# Mutating a minibinder against a GrpB family protein

The target is a GrpB family protein from Alphaproteobacteria.

Target sequence: MPLAKYKAIVVLGYDPAWPTQFEEIKDKLCRLLDGMVADIAHIGSTSVPGLCAKPKIDVDVVLESEELIPQGVERLKLAGYTYHGNKYNDGMWAFTTGRSSFGERVYLCAPGTPTHQKRLFFRDHLRANPEDSATYGELKQRLASETDNDWDHYTGNKGSFCSLHRKKGRLTPHSSGQITQGSHCSRDP

Starting binder: QSSPEKIKKVIEELQSAKSQDEVADILEDHLFKSKLFKEMSIEAAELFLKLLGKLGFDDDADDDEDDDETFESILERFIKALEKQQ

The two are predicted to dock like this:
Amino acid sequence: MPLAKYKAIVVLGYDPAWPTQFEEIKDKLCRLLDGMVADIAHIGSTSVPGLCAKPKIDVDVVLESEELIPQGVERLKLAGYTYHGNKYNDGMWAFTTGRSSFGERVYLCAPGTPTHQKRLFFRDHLRANPEDSATYGELKQRLASETDNDWDHYTGNKGSFCSLHRKKGRLTPHSSGQITQGSHCSRDP
Amino acid sequence: QSSPEKIKKVIEELQSAKSQDEVADILEDHLFKSKLFKEMSIEAAELFLKLLGKLGFDDDADDDEDDDETFESILERFIKALEKQQ
């Protein structure tokens, strides 16, 4: 039962710490990619308040131009990111790291990349439509549970790397959330 | 226009699509903006999530064990699931 039952979809309830974790990642990326960044955006399900998600922070980095992509790729590889390439041949160069208790998925792209625009639409639509967000979250939870004949939704340690399940009476040691909104890597407010 | 009629139109547009970008536009316009995804059967909803992952909207829906399944195969199954609920 093990192989067919362990679907990759692991979904946790929304964690209000996710925006703070994004800001920490953004600050790091601003330093690693100094001089090259046009924008850094929190995308994916962790960017939508109240939406359940895999506990991975998804980040799109728009570089100042397409010509900078090779240098950006090199800088992230040297910083310890695992490079996955332009996975879907859509102009999004993918990276992951598991340095913290949450994973990161970082994408480099050029200005105007259509996939990036789709990700912004997805985020903005769900942020503006809480009912749609709730329905989408329910669908993800159903998919996760329906593939688990023995995964056992109750005993499954879904947040094994995210067991600091915070908002329901657990304490998250997350106090170092210095917010550097003023980084010139950021877009104007 | 009723949900069955809107779904029929979406099916026709998906059957005529010539690229992944066209499919993504159709999904964005009809299923999200028109809120038709709330009207999907469970089978259609599962395939919808797989398409979102393959199209890059949200990676949470990916890592399926069917890594060998092509985008075209998933799309065909999605269309059939929509037709079935008609």

Every structure and binding effect here is a computational prediction, presumably a reasonable guess, and none has been measured.

## 1. L52M + L55F + D59L

Binder Leu52 rests on target Tyr136, and Leu55 grazes target Thr115 and Lys118. Binder Asp59 hydrogen-bonds to target Tyr107 but sits near the like-charged target Asp58.

The mutant is predicted to be neutral, so the parent stays. Met52 lies on target Phe122, Phe55 makes little contact, and Leu59 lies against target Asp58, Arg105 and Tyr107. Relief from repulsion may offset the lost hydrogen bond.

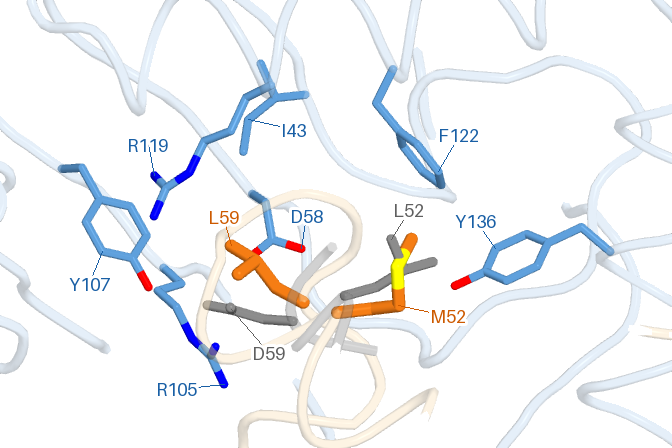
D59L and L52M with target Asp58, Arg105, Tyr107, Phe122 and Tyr136; old side chains are gray, new ones orange and target residues blue. These views use one predicted model apiece and draw its polar contacts as dashes; the discussion ignores those that don't recur across predictions.

## 2. F57E

Phe57, in a binder loop, sits against target Lys118 and Phe122.

Predicted binding is about the same, and Phe57 stays. Glu57 touches only Phe122. The binder shifts and its Lys35 and Phe37 pick up new contacts, which may compensate for the missing ring.

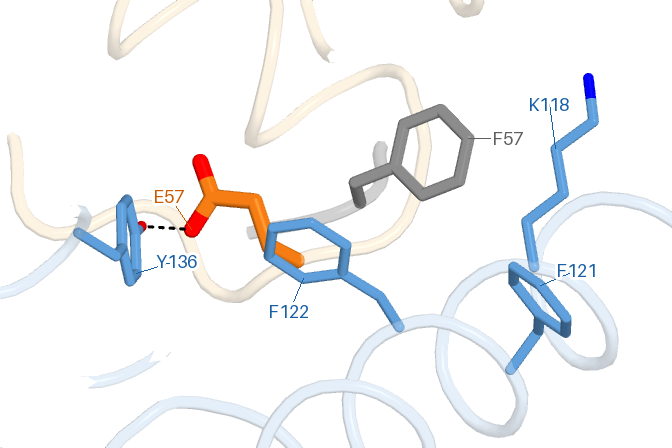
F57E with target Lys118, Phe121, Phe122 and Tyr136.

## 3. K54M

Lys54, in the binder's third helix, only brushes target Tyr88.

This mutation is predicted to be neutral and is not kept. Met54 settles against Tyr88, but that contact apparently adds little.

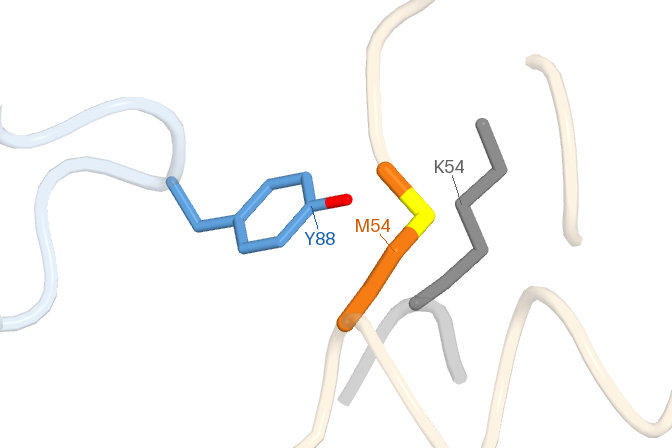
K54M with target Tyr88.

## 4. A45Q + D59P + E65M

Binder Ala45 touches target Leu139, Asp59 bonds to target Tyr107 close to target Asp58, and Glu65 grazes target Lys7.

The mutant is a better predicted binder and becomes the parent. Gln45 still touches Leu139, Met65 has no steady partner, and Pro59 nestles against target Ile43, Asp58 and Arg119. The pose shifts, pairing binder Glu46 with target Arg142, though also bringing it near target Glu146.

Proline may help by stiffening the start of the fourth helix. Removing the charge at 59 brought no gain in mutant 1, but neither mutant isolates that position.

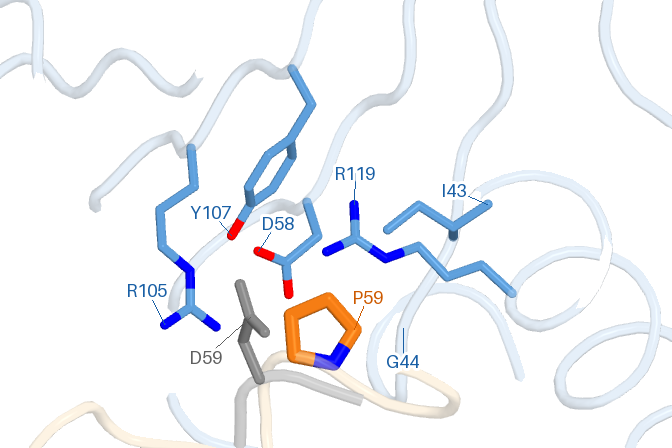
D59P with target Ile43, Gly44, Asp58, Arg105, Tyr107 and Arg119.

## 5. F57I + D60H

Binder Phe57 contacts target Lys118 and Phe122. Binder Asp60 touches target Ser45 and Lys54, hydrogen-bonds to the latter's backbone and forms a salt bridge with target Lys140.

Predicted binding is essentially unchanged, so the parent stands. Ile57 keeps both partners, while His60 lies on target Ala53 and Lys54 without the salt bridge. In the shifted pose, binder Asp25 and Glu28 both pair with target Lys118, perhaps making up the loss.

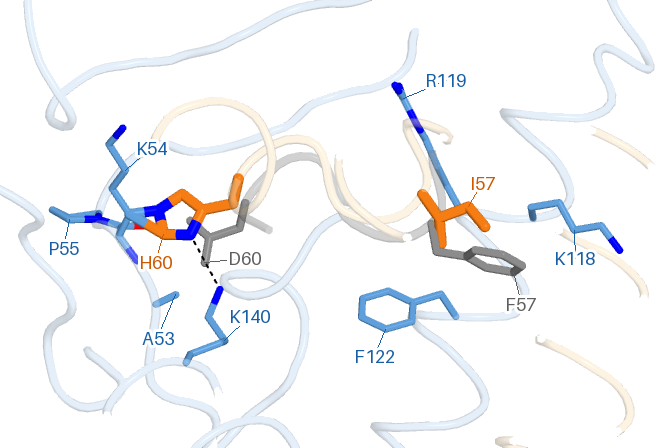
D60H and F57I with target Ala53, Lys54, Lys118, Phe122 and Lys140.

## 6. E28Y + F57K

Glu28, in the binder's second helix, leans on target Phe121, and Phe57 on target Lys118 and Phe122.

The pair is predicted to be deleterious and is dropped. Both new side chains contact Phe122, and the binder moves, pulling its Phe32 off target His125. Lys57 may be unwelcome near target Lys118 and Arg119, although Tyr28 could equally be responsible.

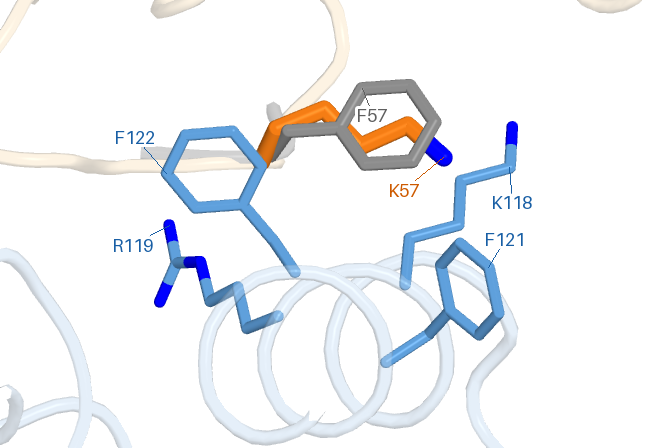
F57K with target Lys118, Arg119, Phe121 and Phe122.

## 7. E28Y + D60Y + M65R

Binder Glu28 contacts target Phe121, Asp60 bonds to target Lys54 and Lys140, and Met65 has no steady partner.

This mutant is expected to be a weaker binder and is set aside. Tyr28 stays on Phe121, Tyr60 merely rests on Lys54, and Arg65 grazes target Lys87. Losing the polar bonds at 60 may hurt, but mutant 5 tolerated that. Tyr28, shared with mutant 6, is another suspect.

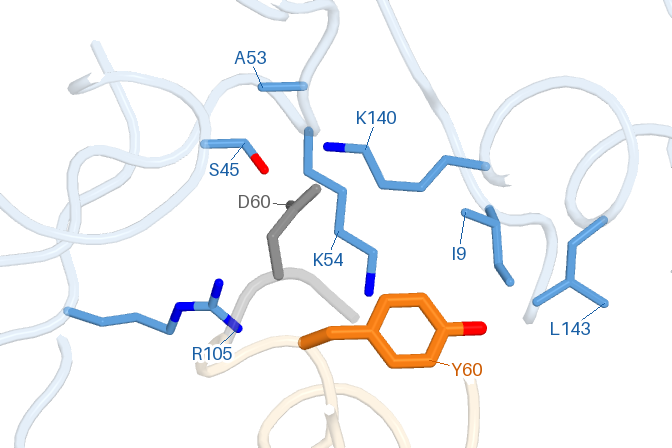
D60Y with target Ser45, Ala53, Lys54, Arg105 and Lys140.

## 8. D58N + D68S

Binder Asp58 hydrogen-bonds to target Ser45 and Tyr136 and touches target Phe122. Binder Asp68 makes no lasting contact.

Together these are predicted to boost binding, and both are carried forward. Asn58 keeps Tyr136 and Phe122 but releases Ser45, and Ser68 remains free. As the pose adjusts, binder Pro59 gains contact with target Gly44 and a backbone hydrogen bond to target Arg105. A neutral amide may sit more comfortably than a carboxylate against an aromatic ring, though Ser68 could contribute too.

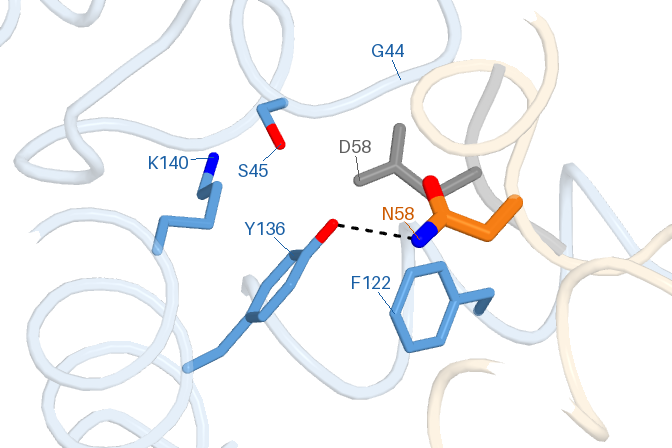
D58N with target Gly44, Ser45, Phe122, Tyr136 and Lys140.

## 9. F57Y

Binder Phe57 now lies against target Lys118, Phe121 and Phe122.

Predicted binding is stronger, and Tyr57 joins the parent. It has the same partners, so the contacts do not explain the gain. Possibly the ring preserves the fit while its hydroxyl suits a partly exposed site.

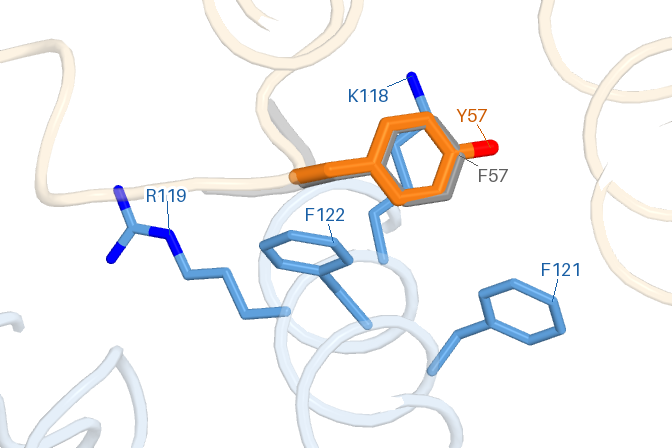
F57Y with target Lys118, Arg119, Phe121 and Phe122.

## 10. Q45E

Gln45, in the binder's third helix, lightly touches target Thr135 and Leu139.

The mutant is a much poorer predicted binder, so Gln45 stays. Glu45 presses on Leu139, plausibly a costly place for a charge. Elsewhere, binder Phe37 and Asp60 lose target Tyr136, and binder Asp62 loses its salt bridge to target Arg119.

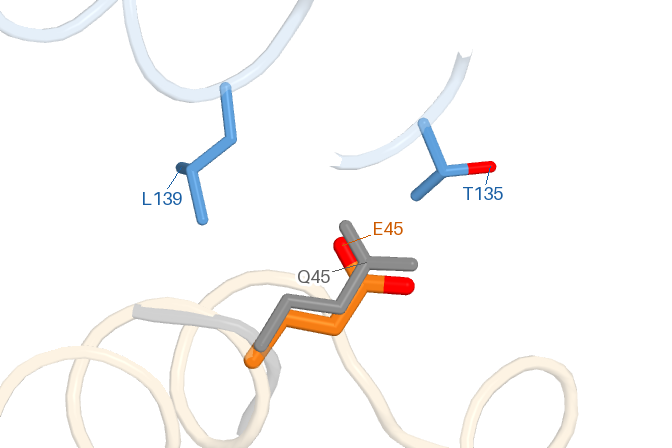
Q45E with target Thr135 and Leu139.

## 11. Q20R + D60N

Binder Gln20 has no steady target contact. Binder Asp60 now hydrogen-bonds to target Ser45 and Tyr136 and pairs with target Lys140, despite the nearby target Asp58.

Predicted binding is far weaker, and the parent is retained. Arg20 finds no partner, while Asn60 trades that whole network for a hydrogen bond to target Arg105. The lost network is the more visible explanation.

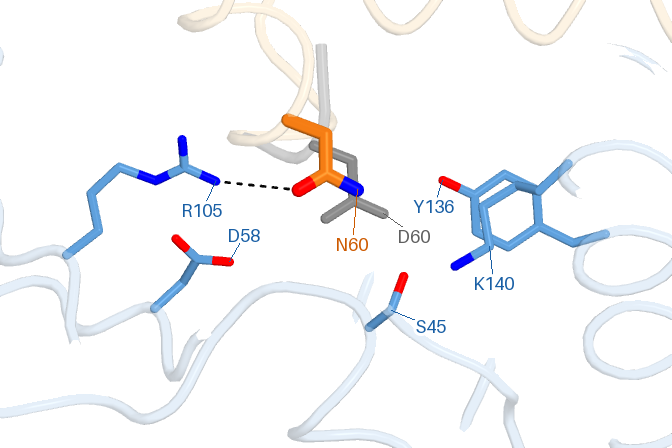
D60N with target Ser45, Asp58, Arg105, Tyr136 and Lys140.

## 12. D60N

This time only binder Asp60 changes, the partner of target Ser45, Tyr136 and Lys140.

The mutation is predicted to diminish binding and is discarded. Asn60 only skims target Asp58 and Arg105. In this parent, the carboxylate's bonds seem to outweigh its repulsion from target Asp58. The drop is smaller than in mutant 11, suggesting that Arg20 adds a cost that its contacts do not explain.

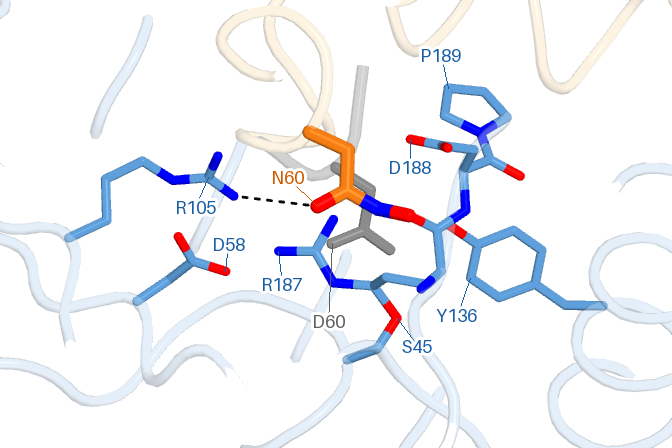
D60N with target Ser45, Asp58, Arg105 and Tyr136.

## 13. E28L + D60N + M65E

Binder Glu28 rests on target Phe121, Asp60 holds its polar network, and Met65 is unengaged.

The combination is predicted to be strongly deleterious, so none of it is kept. Asn60 bonds to target Asp58 and the backbone of target Ser45, but lacks the salt bridge. Glu65 finds no partner, Leu28 hardly reaches Phe121, and binder Phe32 slips off that ring as the pose shifts. Weaker packing there may compound the cost of Asn60.

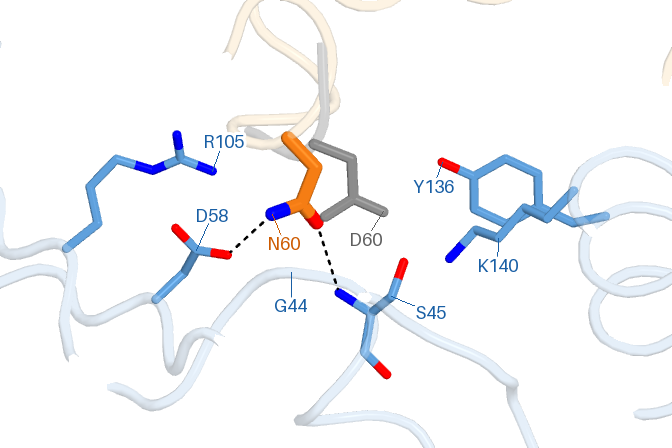
D60N with target Gly44, Ser45, Asp58, Arg105, Tyr136 and Lys140.

## 14. N58T + D63V

Binder Asn58 touches target Phe122 and hydrogen-bonds to target Tyr136. Binder Asp63 forms salt bridges with target Lys54, Lys56 and Arg105.

A weaker binder is expected, and the parent stays. Thr58 retains only Phe122, and Val63 has no steady contact. The pose shifts, and binder Asp60 loses target Tyr136 and Lys140. Removing an acid from such a basic patch is a likely cause, but Thr58 may share the blame.

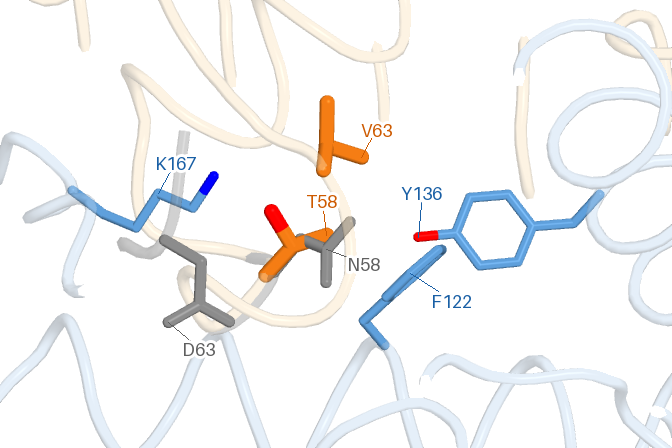
D63V and N58T, with the old binder laid onto the new pose, beside target Phe122, Tyr136 and Lys167.

## 15. E28D + L55I

Binder Glu28 lies on target Phe121, and the backbone of binder Leu55 hydrogen-bonds to target Lys118.

These mutations are predicted to diminish binding sharply and are not kept. Both contacts survive and binder Phe37 loses target Asp132, which hardly explains so large a drop. Aspartate and the β-branched isoleucine generally suit helices less well than the residues they replace, so the cost may lie within the binder.

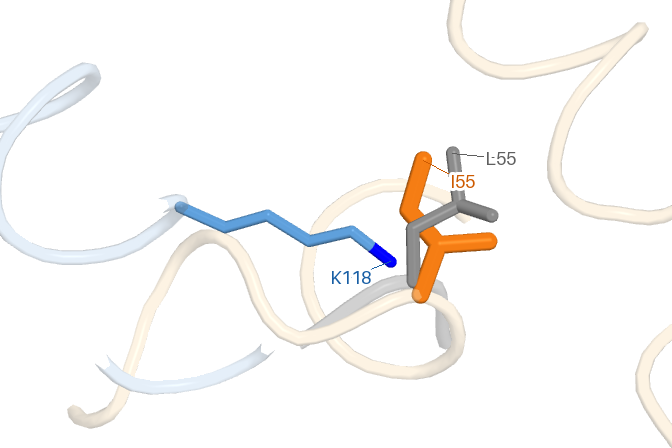
L55I with target Lys118.

## What this target wants from a binder

The best design is mutant 9, which carries A45Q + F57Y + D58N + D59P + E65M + D68S. It is a far better predicted binder than the starting design, with a confidently modelled interface.

Final binder: QSSPEKIKKVIEELQSAKSQDEVADILEDHLFKSKLFKEMSIEAQELFLKLLGKLGYNPDADDDMDDSETFESILERFIKALEKQQ

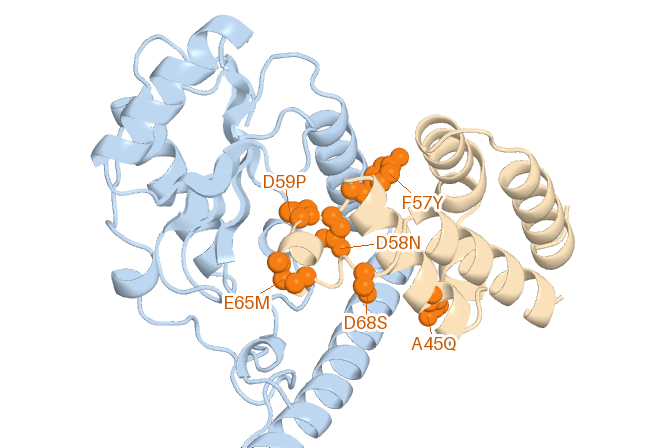
The final complex, with the target pale blue, the binder pale orange and side chains that differ from the start as orange spheres.

The predictions favor covering the target's Phe121, Phe122, Tyr136 and Leu139 with aromatic and aliphatic side chains, here binder Phe32, Phe37, Leu49, Leu52 and Tyr57. Position 57 tolerates some variety, but tyrosine is the only change predicted to help on its own. Binder Asn58 and Pro59 fit the adjoining site, although each arrived with other mutations.

They also favor acids in the binder's fourth helix. Asp60 pairs with target Lys140 and bonds to target Ser45 and Tyr136, Asp62 pairs with target Arg119, and Asp63 and Asp64 meet the basic patch around target Lys54. Of these, only Asp60 is tested alone.

The clearest things to avoid are glutamate at binder position 45, beside target Leu139, and asparagine at 60. Binder Glu28 is also worth keeping: every mutant that replaces it is a poorer predicted binder, though all carry other changes too.